Side-chain swaps in a minibinder against a glycosyltransferase 2-like protein

The most distinctive residue at this site is a phenylalanine that sits in a target helix, in the company of leucine and isoleucine. The target is a glycosyltransferase 2-like domain-containing protein from Cyanophyceae, possibly just one domain of it, and the binder is a 74-residue minibinder. All the structures and outcomes here came from model predictions, and none from experiment.

Target sequence: MVDWRTKTPVAILIYKRPSTTEKVFEAIRQAKPSKLLVVANAPRPDKPGEAEQCAAARAIIEQVDWDCEVLKNYADQHLNCKDRIASGLNWIFENAERAIVFEDDCVPHPTFFSSVMRCLSATRMMNE

Starting binder: QKKRAVLVLPERPFIMAIEKLKDGSRKIIDFLSKSPIEYTSFMKDGKPFVIIREGDKVIIEQLIEKNHNFIILN

Co-folded model of the target and the binder:
């Protein structure tokens, strides 16, 4: 598992859910990726409290405490879900040859990263 | 014009692996499936279509917005 941790970047799409974002972030921390790409949507200007929620979610990213290159794509203006996912994925593709991408409310099972490595190994063997 | 790819979003939350292949194509793997699922889009007679590859299975579907969530990747 050490090789995947040093080779495969992780990306997370965050927005206004600091509570679930923290749970996903803790799963990422346990994997200790050497590169983390963060795509953050912006708050809607007419929604009270949303700016504080987005700021709280972004602040979780500052808790990286392992040897990790962190790249940030933080929107200045709110985008709808489809546009944010599309622009976010395009940006991730521009900055990584491969990545594992999480939504901010998809907390992985503790064995997830081991399972991903098994799946990626089987895929490479089939495509050779 | 730039090439376009289409991603059909699952109705469930997702975790994906993405990989840029040597020929510039983009592979997206849904971790809730057994094998990688690759999406490629094209236009025929003004209508959008997607090629979906899962292992040795290939499906070509016309995209109808009411029936699918999809994203055009540049």
């Amino acid at each position: 598992m050490v090789d995947w941790r040093t080779k495969t970047p992780v990306a997370i799409l965050i927005y206004k859910r600091p509570s679930t974002t923290e749970k996903v972030f803790e799963a990422i921390r346990q994997a200790k990726p050497s590169k983390l790409l963060v795509v953050a949507n912006a708050p809607r200007p007419d929604k009270p409290g949303e700016a504080e929620q987005c700021a709280a979610a972004r602040a979780i990213i500052e808790q990286v405490d392992w040897d990790c290159e962190v790249l940030k794509n933080y929107a200045d203006q709110h985008l709808n879900c489809k546009d944010r996912i599309a622009s976010g994925l395009n940006w991730i593709f521009e900055n990584a040859e491969r990545a594992i991408v999480f939504e901010d409310d998809c907390v992985p099972h503790p064995t997830f990263f081991s399972s991903v490595m098994r799946c990626l190994s089987a895929t490479r063997m089939m495509n050779e | 014009q730039k090439k376009r790819a289409v991603l059909v979003l699952p109705e469930r939350p997702f975790i994906m692996a993405i990989e840029k292949l040597k020929d510039g194509s983009r592979k997206i793997i849904d971790f809730l499936s057994k094998s990688p699922i690759e999406y490629t889009s094209f236009m025929k007679d003004g209508k959008p279509f997607v090629i979906i590859r899962e292992g040795d299975k290939v499906i070509i579907e016309q995209l109808i917005e009411k029936n699918h969530n999809f994203i055009i990747l540049n």

Each variant was made from, and compared with, the best design so far, which I'll call the working design. Swaps always refer to binder residues.

Variant 1. I15F and E19Q in strand 2 were combined with R26Q in strand 3 and I71L in strand 7. The starting binder could not be placed reliably on the target, so its residues had no assignable contacts. The predicted effect on binding was unfavorable. The variant had no dependable placement either, leaving the cause open.

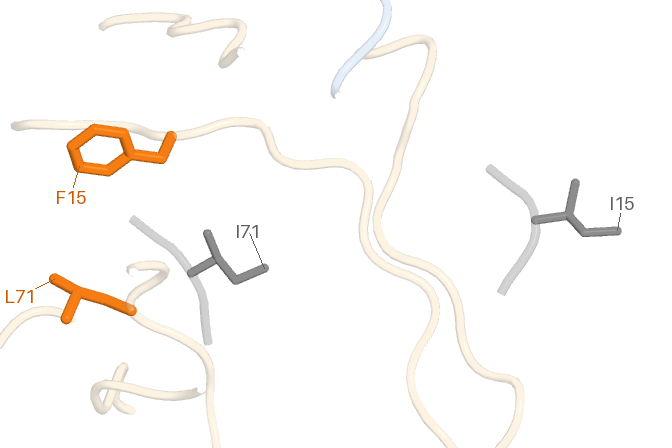
I15F and I71L, with the old binder laid onto the new pose; old side chains are gray, new ones orange and target residues blue, though none is near enough to draw here. Each close-up shows one of several predicted models, with close polar atoms joined by dashes; the discussion ignores those that don't recur across predictions.

Variant 2. F14M, I15L and I18V changed three hydrophobic residues of strand 2, alongside H68N in a loop. The binder carrying them was predicted to underperform the working design. Reshuffling these greasy side chains produced no credible binding mode.

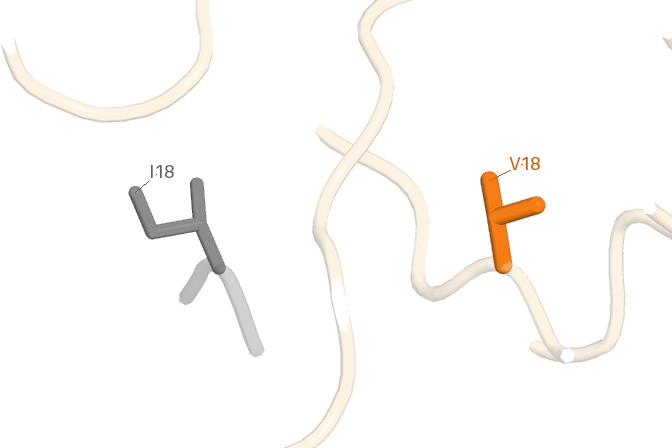
I18V, with the old binder laid onto the new pose and no target residue in drawing range.

Variant 3. I15T and K20S put small hydroxyl-bearing side chains on strand 2. After these swaps, the computed affinity was lower. Losing hydrophobic surface at position 15 may have hurt, but the pose was too uncertain to tell.

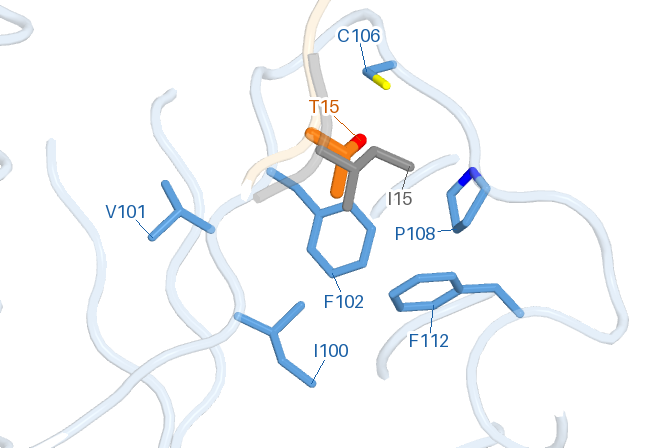
I15T, with target residues I100, V101, F102, C106, P108 and F112.

Variant 4. F14M and A17I in strand 2 came with F31I in a loop and I72A in strand 7. As modeled, the set appeared to impair binding. It added bulk at position 17 and removed some elsewhere, with no trustworthy contacts to show which mattered.

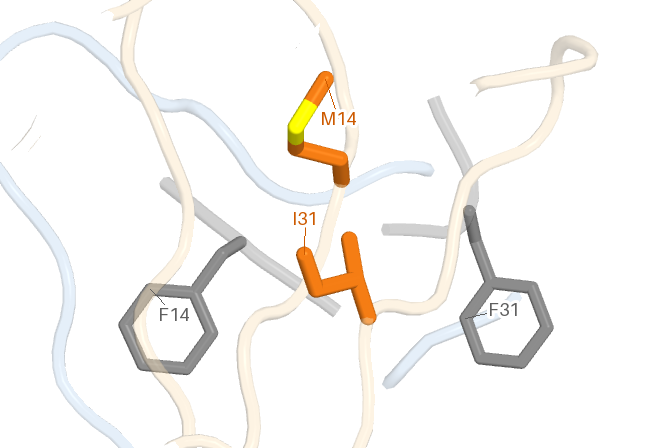
F14M and F31I, with the old binder superimposed on the new pose and no target residue nearby.

Variant 5. F14Y, I15W, E19R and K20L rebuilt much of strand 2 with larger aromatics and a different charge pattern. The computed call on binding was unfavorable. The extra ring surface did not bring a well-defined complex.

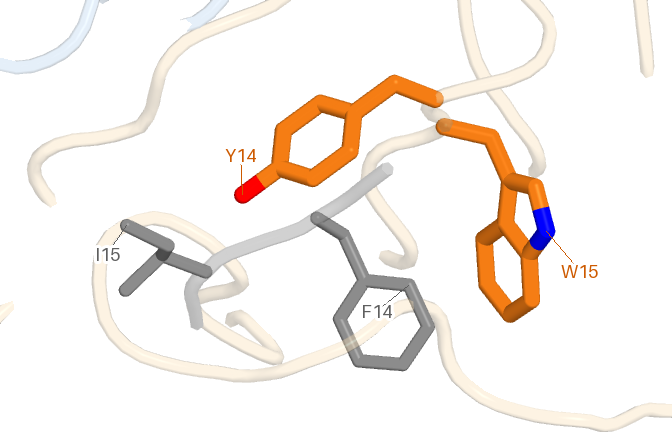
I15W and F14Y, with the old binder laid onto the new pose and no target residue close enough to draw.

Variant 6. M16Y replaced a flexible strand 2 side chain with a polar aromatic ring, and I72L altered strand 7. This binder was predicted to bind less well than the working design. Its placement stayed uncertain, so neither swap could be blamed.

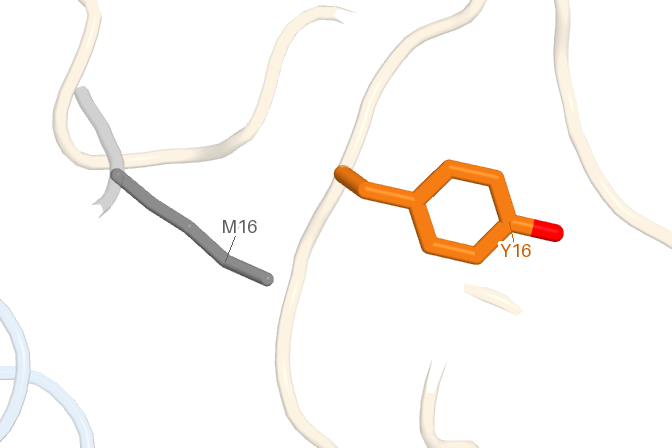
M16Y, with the old binder overlaid on the new pose and no target residue in range.

Variant 7. L7I in strand 1 and I18V in strand 2 were joined by two loop phenylalanines, L9F and N69F. Afterward, the expected affinity was lower. There was again no reliable interface to interpret.

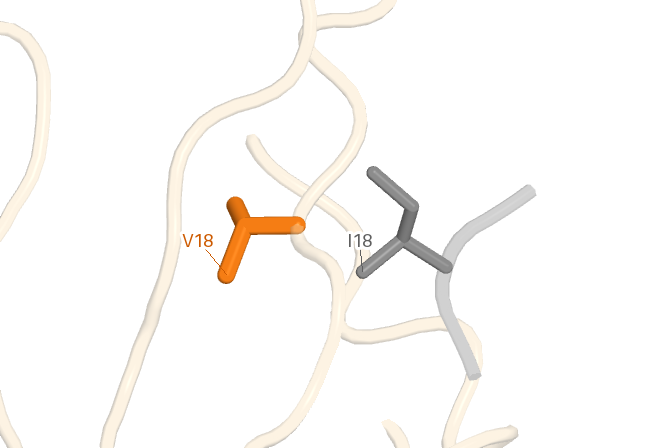
I18V, with the old binder superimposed on the new pose and no target residue near enough to show.

Variant 8. E19P alone put a proline into strand 2. In the model, it appeared to weaken binding. Proline lacks the backbone NH used in strand pairing, a plausible cost, although no dependable pose was available to support that reading.

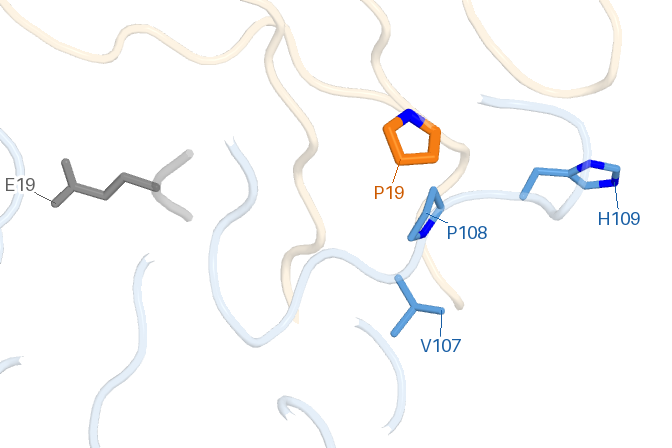
E19P, with the old binder laid onto the new pose, and target residues V107, P108 and H109.

Variant 9. R26D reversed a charge in strand 3, and N74D made the last residue acidic. The prediction for binding was unfavorable, with no settled contacts to explain it. The starting sequence remained the working design.

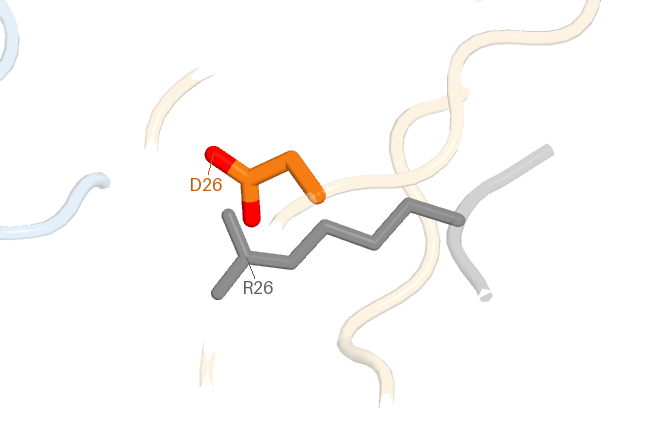
R26D, with the old binder overlaid on the new pose and no target residue nearby.

Variant 10. M16L in strand 2 was paired with I60K in strand 6; neither old residue had assignable contacts. The binder carrying both was predicted to outperform the working design, and both were kept. It also had a credible pose, in which binder L16 rested against target L89 and made a backbone hydrogen bond to the backbone of target V101, as paired strands do. Binder K60 had no lasting target contact. Leucine may have fitted beside the target helix better than floppy methionine or bulky tyrosine, while lysine may have discouraged competing placements. The two swaps were never tested separately.

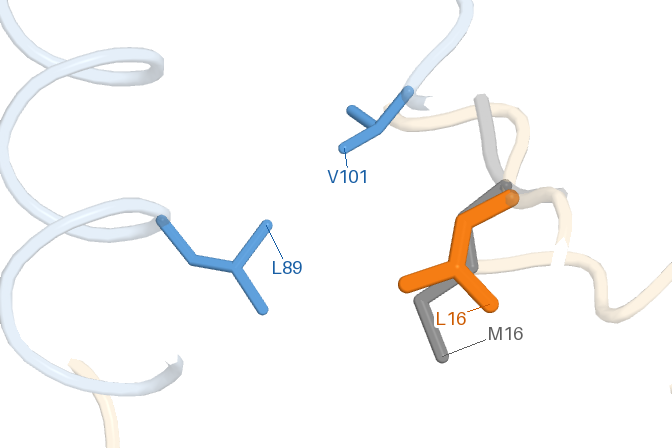
M16L, with target residues L89 and V101.

Variant 11. F14I removed a strand 2 ring that had nestled against target L13, I85 and E103, at a position whose backbone hydrogen-bonded to E103. After this single swap, the predicted affinity was far lower. The well-defined pose was gone too. Isoleucine is also hydrophobic, so the likely problem was shape: a shorter, branched side chain may not span the target's strand and helix residues as the ring did.

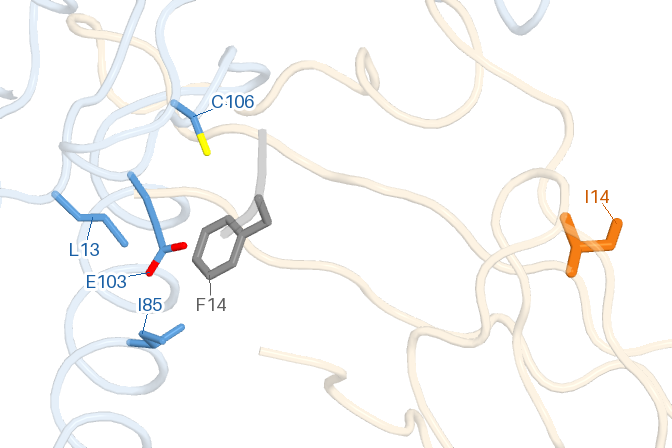
F14I, with the variant laid onto the earlier design's pose, and target residues L13, I85, E103 and C106.

Variant 12. F49Y in strand 5, L63E in strand 6 and H68E in a loop changed residues with no persistent hold on the target. As modeled, they appeared to enhance binding, and all three were carried forward. The new residues made no steady contacts either, so the interface did not explain the gain. A more polar surface may have suited the binder's fold.

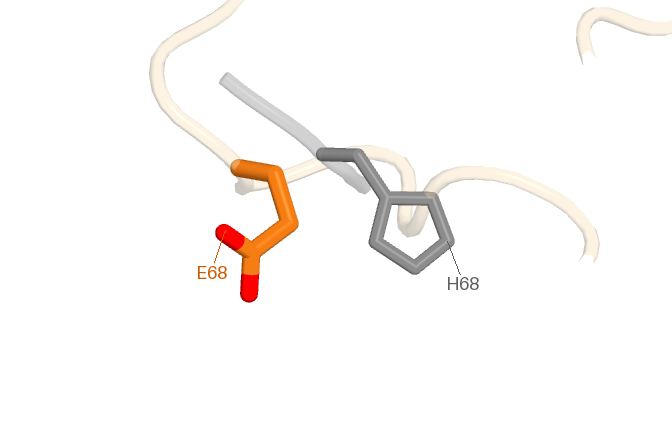
H68E, with no target residue close enough to draw.

Variant 13. I18L and K20R both fell in strand 2. Binder I18 had touched target I92, F93, A99 and V101, while binder K20 had lain against F93 and E97 and formed a salt bridge with E97. The computed call on binding was unfavorable. The hydrogen bonds to the target backbone survived, but L18 stopped packing against A99, and R20 lost the salt bridge and the packing against F93. These conservative swaps probably loosened the side-chain fit in this background.

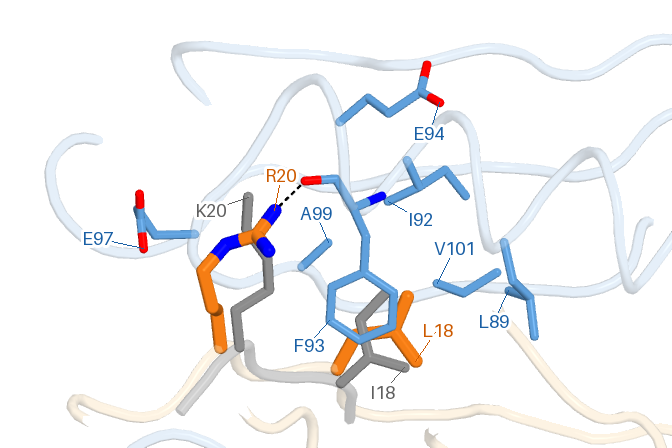
I18L and K20R, with target residues L89, I92, F93, E94, E97, A99 and V101.

Variant 14. K66G removed a loop side chain that had no regular partner on the target. This binder was predicted to fall far short of the working design. G66 found no partner either, while binder N74 stopped packing against target N90. Glycine may have loosened the loop leading into strand 7, but the contacts alone did not account for so large a drop.

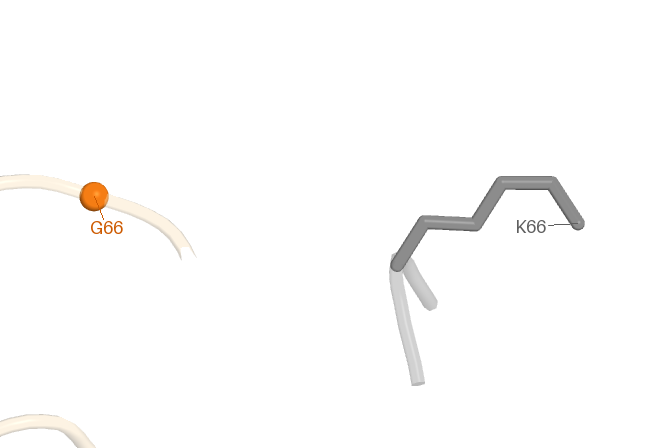
K66G, with the old binder laid onto the new pose and no target residue in range.

Variant 15. I18M and N74H changed the strand 2 residue facing target I92, F93, A99 and V101, and the terminal residue lying against target N90. After the pair, the expected affinity was much lower. M18 lost its packing with A99 and H74 its packing with N90, though both kept their backbone hydrogen bonds and binder R26 gained a hydrogen bond to N90. Methionine's flexibility may have been costly, but its share could not be separated from histidine's.

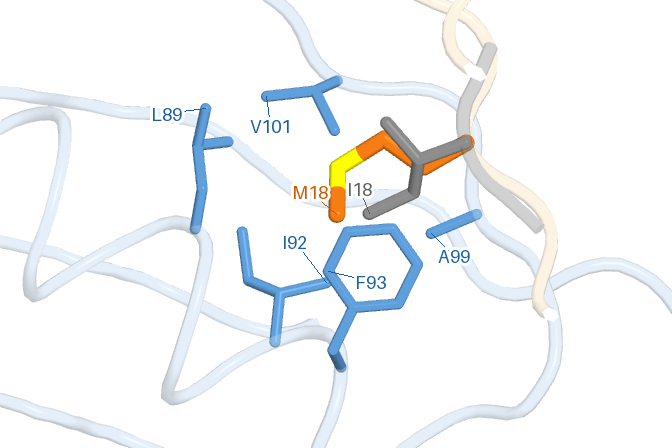
I18M, with target residues L89, I92, F93, A99 and V101.

Variant 16. F14W, R26W, D56I and L73F were made together. Binder F14 had sat against target L13, I85 and E103, and binder R26 against F93. Loop residue D56 had only grazed target N127, while L73 in strand 7 had covered target A86, L89, N90 and F93. In the model, the set appeared to impair binding severely. No reliable pose remained. Three larger aromatics could have overcrowded an already occupied interface, though no single culprit was isolated.

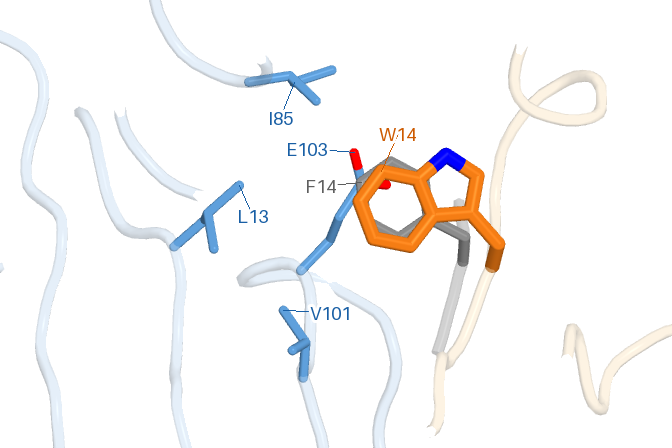
F14W, with target residues L13, I85, V101 and E103.

Variant 17. I18L and K20R returned, now with the loop swaps R4P and L32S. Binder R4 had no stable contact, L32 had touched target C106, and I18 and K20 had the partners described for variant 13. The predicted effect on binding was favorable, and all four entered the working design. L18 traded packing against target A99 for L89, R20 again lacked the salt bridge, and S32 let go of C106. Elsewhere, binder L7 reached target L89 and binder R12 formed a salt bridge with target E103, while binder L9 and N74 lost touch with I85 and N90, respectively. Since the strand 2 pair alone had fared worse, one or both loop swaps apparently tipped the balance, perhaps by letting the binder settle differently.

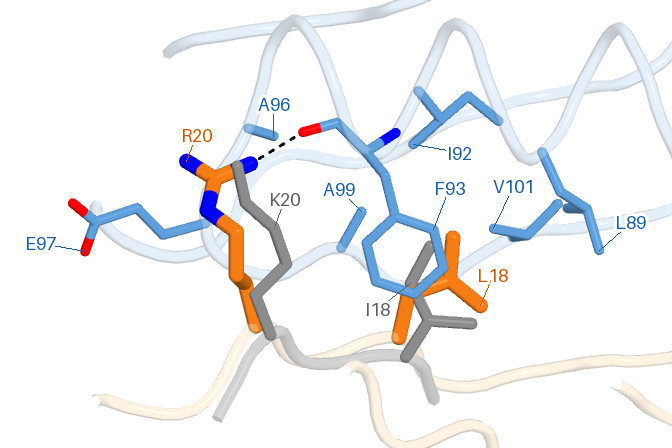
I18L and K20R, with target residues L89, I92, F93, A96, E97, A99 and V101.

Variant 18. Q62E added a negative charge in strand 6, where glutamine had made no sustained target contact. The binder carrying it was predicted to outperform the working design, and the swap was kept. E62 did not engage the target either, so the benefit was presumably indirect, perhaps through surface charge.

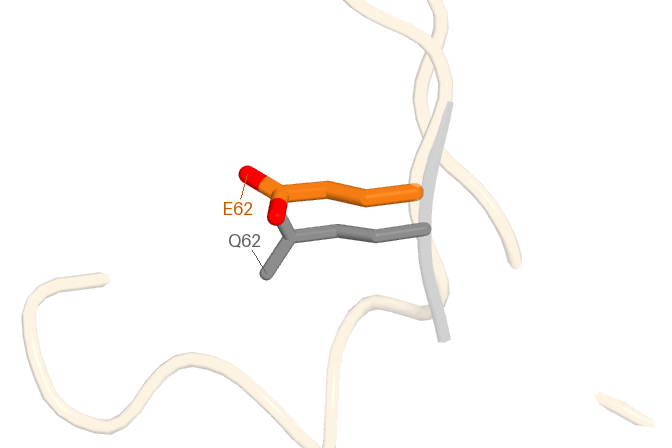
Q62E, with no target residue near enough to show.

Variant 18 was the best design overall, predicted to bind far better than the start and with a confidently modeled interface. It carried R4P, M16L, I18L, K20R, L32S, F49Y, I60K, Q62E, L63E and H68E.

Final binder: QKKPAVLVLPERPFILALERLKDGSRKIIDFSSKSPIEYTSFMKDGKPYVIIREGDKVIKEEEIEKNENFIILN

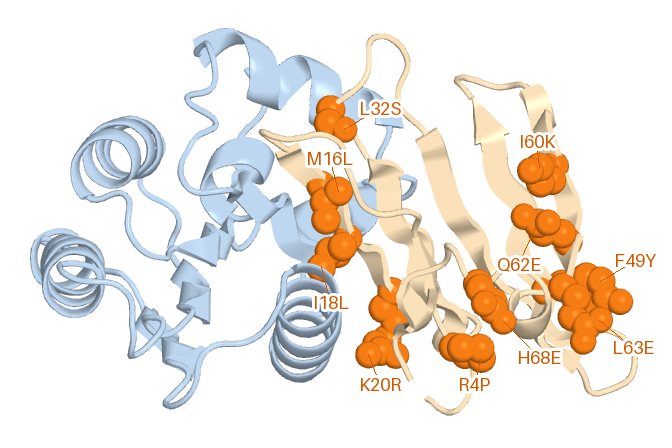
The whole final complex, with the target pale blue, the binder pale orange and side chains that differ from the start as orange spheres.

For this target, the predictions favor a binder strand that pairs with the target backbone while its side chains cover the neighboring hydrophobic surface. Binder positions 14, 16, 18 and 20 hydrogen-bonded to target E103, V101, A99 and E97, respectively. Phenylalanine at 14 had the clearest support. Leucine suited 16, while 18 and 20 took isoleucine and lysine, or leucine and arginine when the loop swaps came along.

Around that strand, the favored model used hydrophobic side chains on both sides. Binder L7, I28, I71 and L73 covered the target helix from K82 to F93. Binder P13, I15, I29 and F31 covered a second patch that included target F102, C106, F112, V116 and C119. Binder arginines 12 and 26 supplied polar links to target E103 and N90. These roles came from the modeled structure and were not tested one by one.

Away from the interface, the predictions favor polar and often acidic residues. They argue against isoleucine at 14, proline at 19, glycine at 66, methionine at 18 combined with histidine at 74, and enlarging several packed residues into bulky aromatics at once.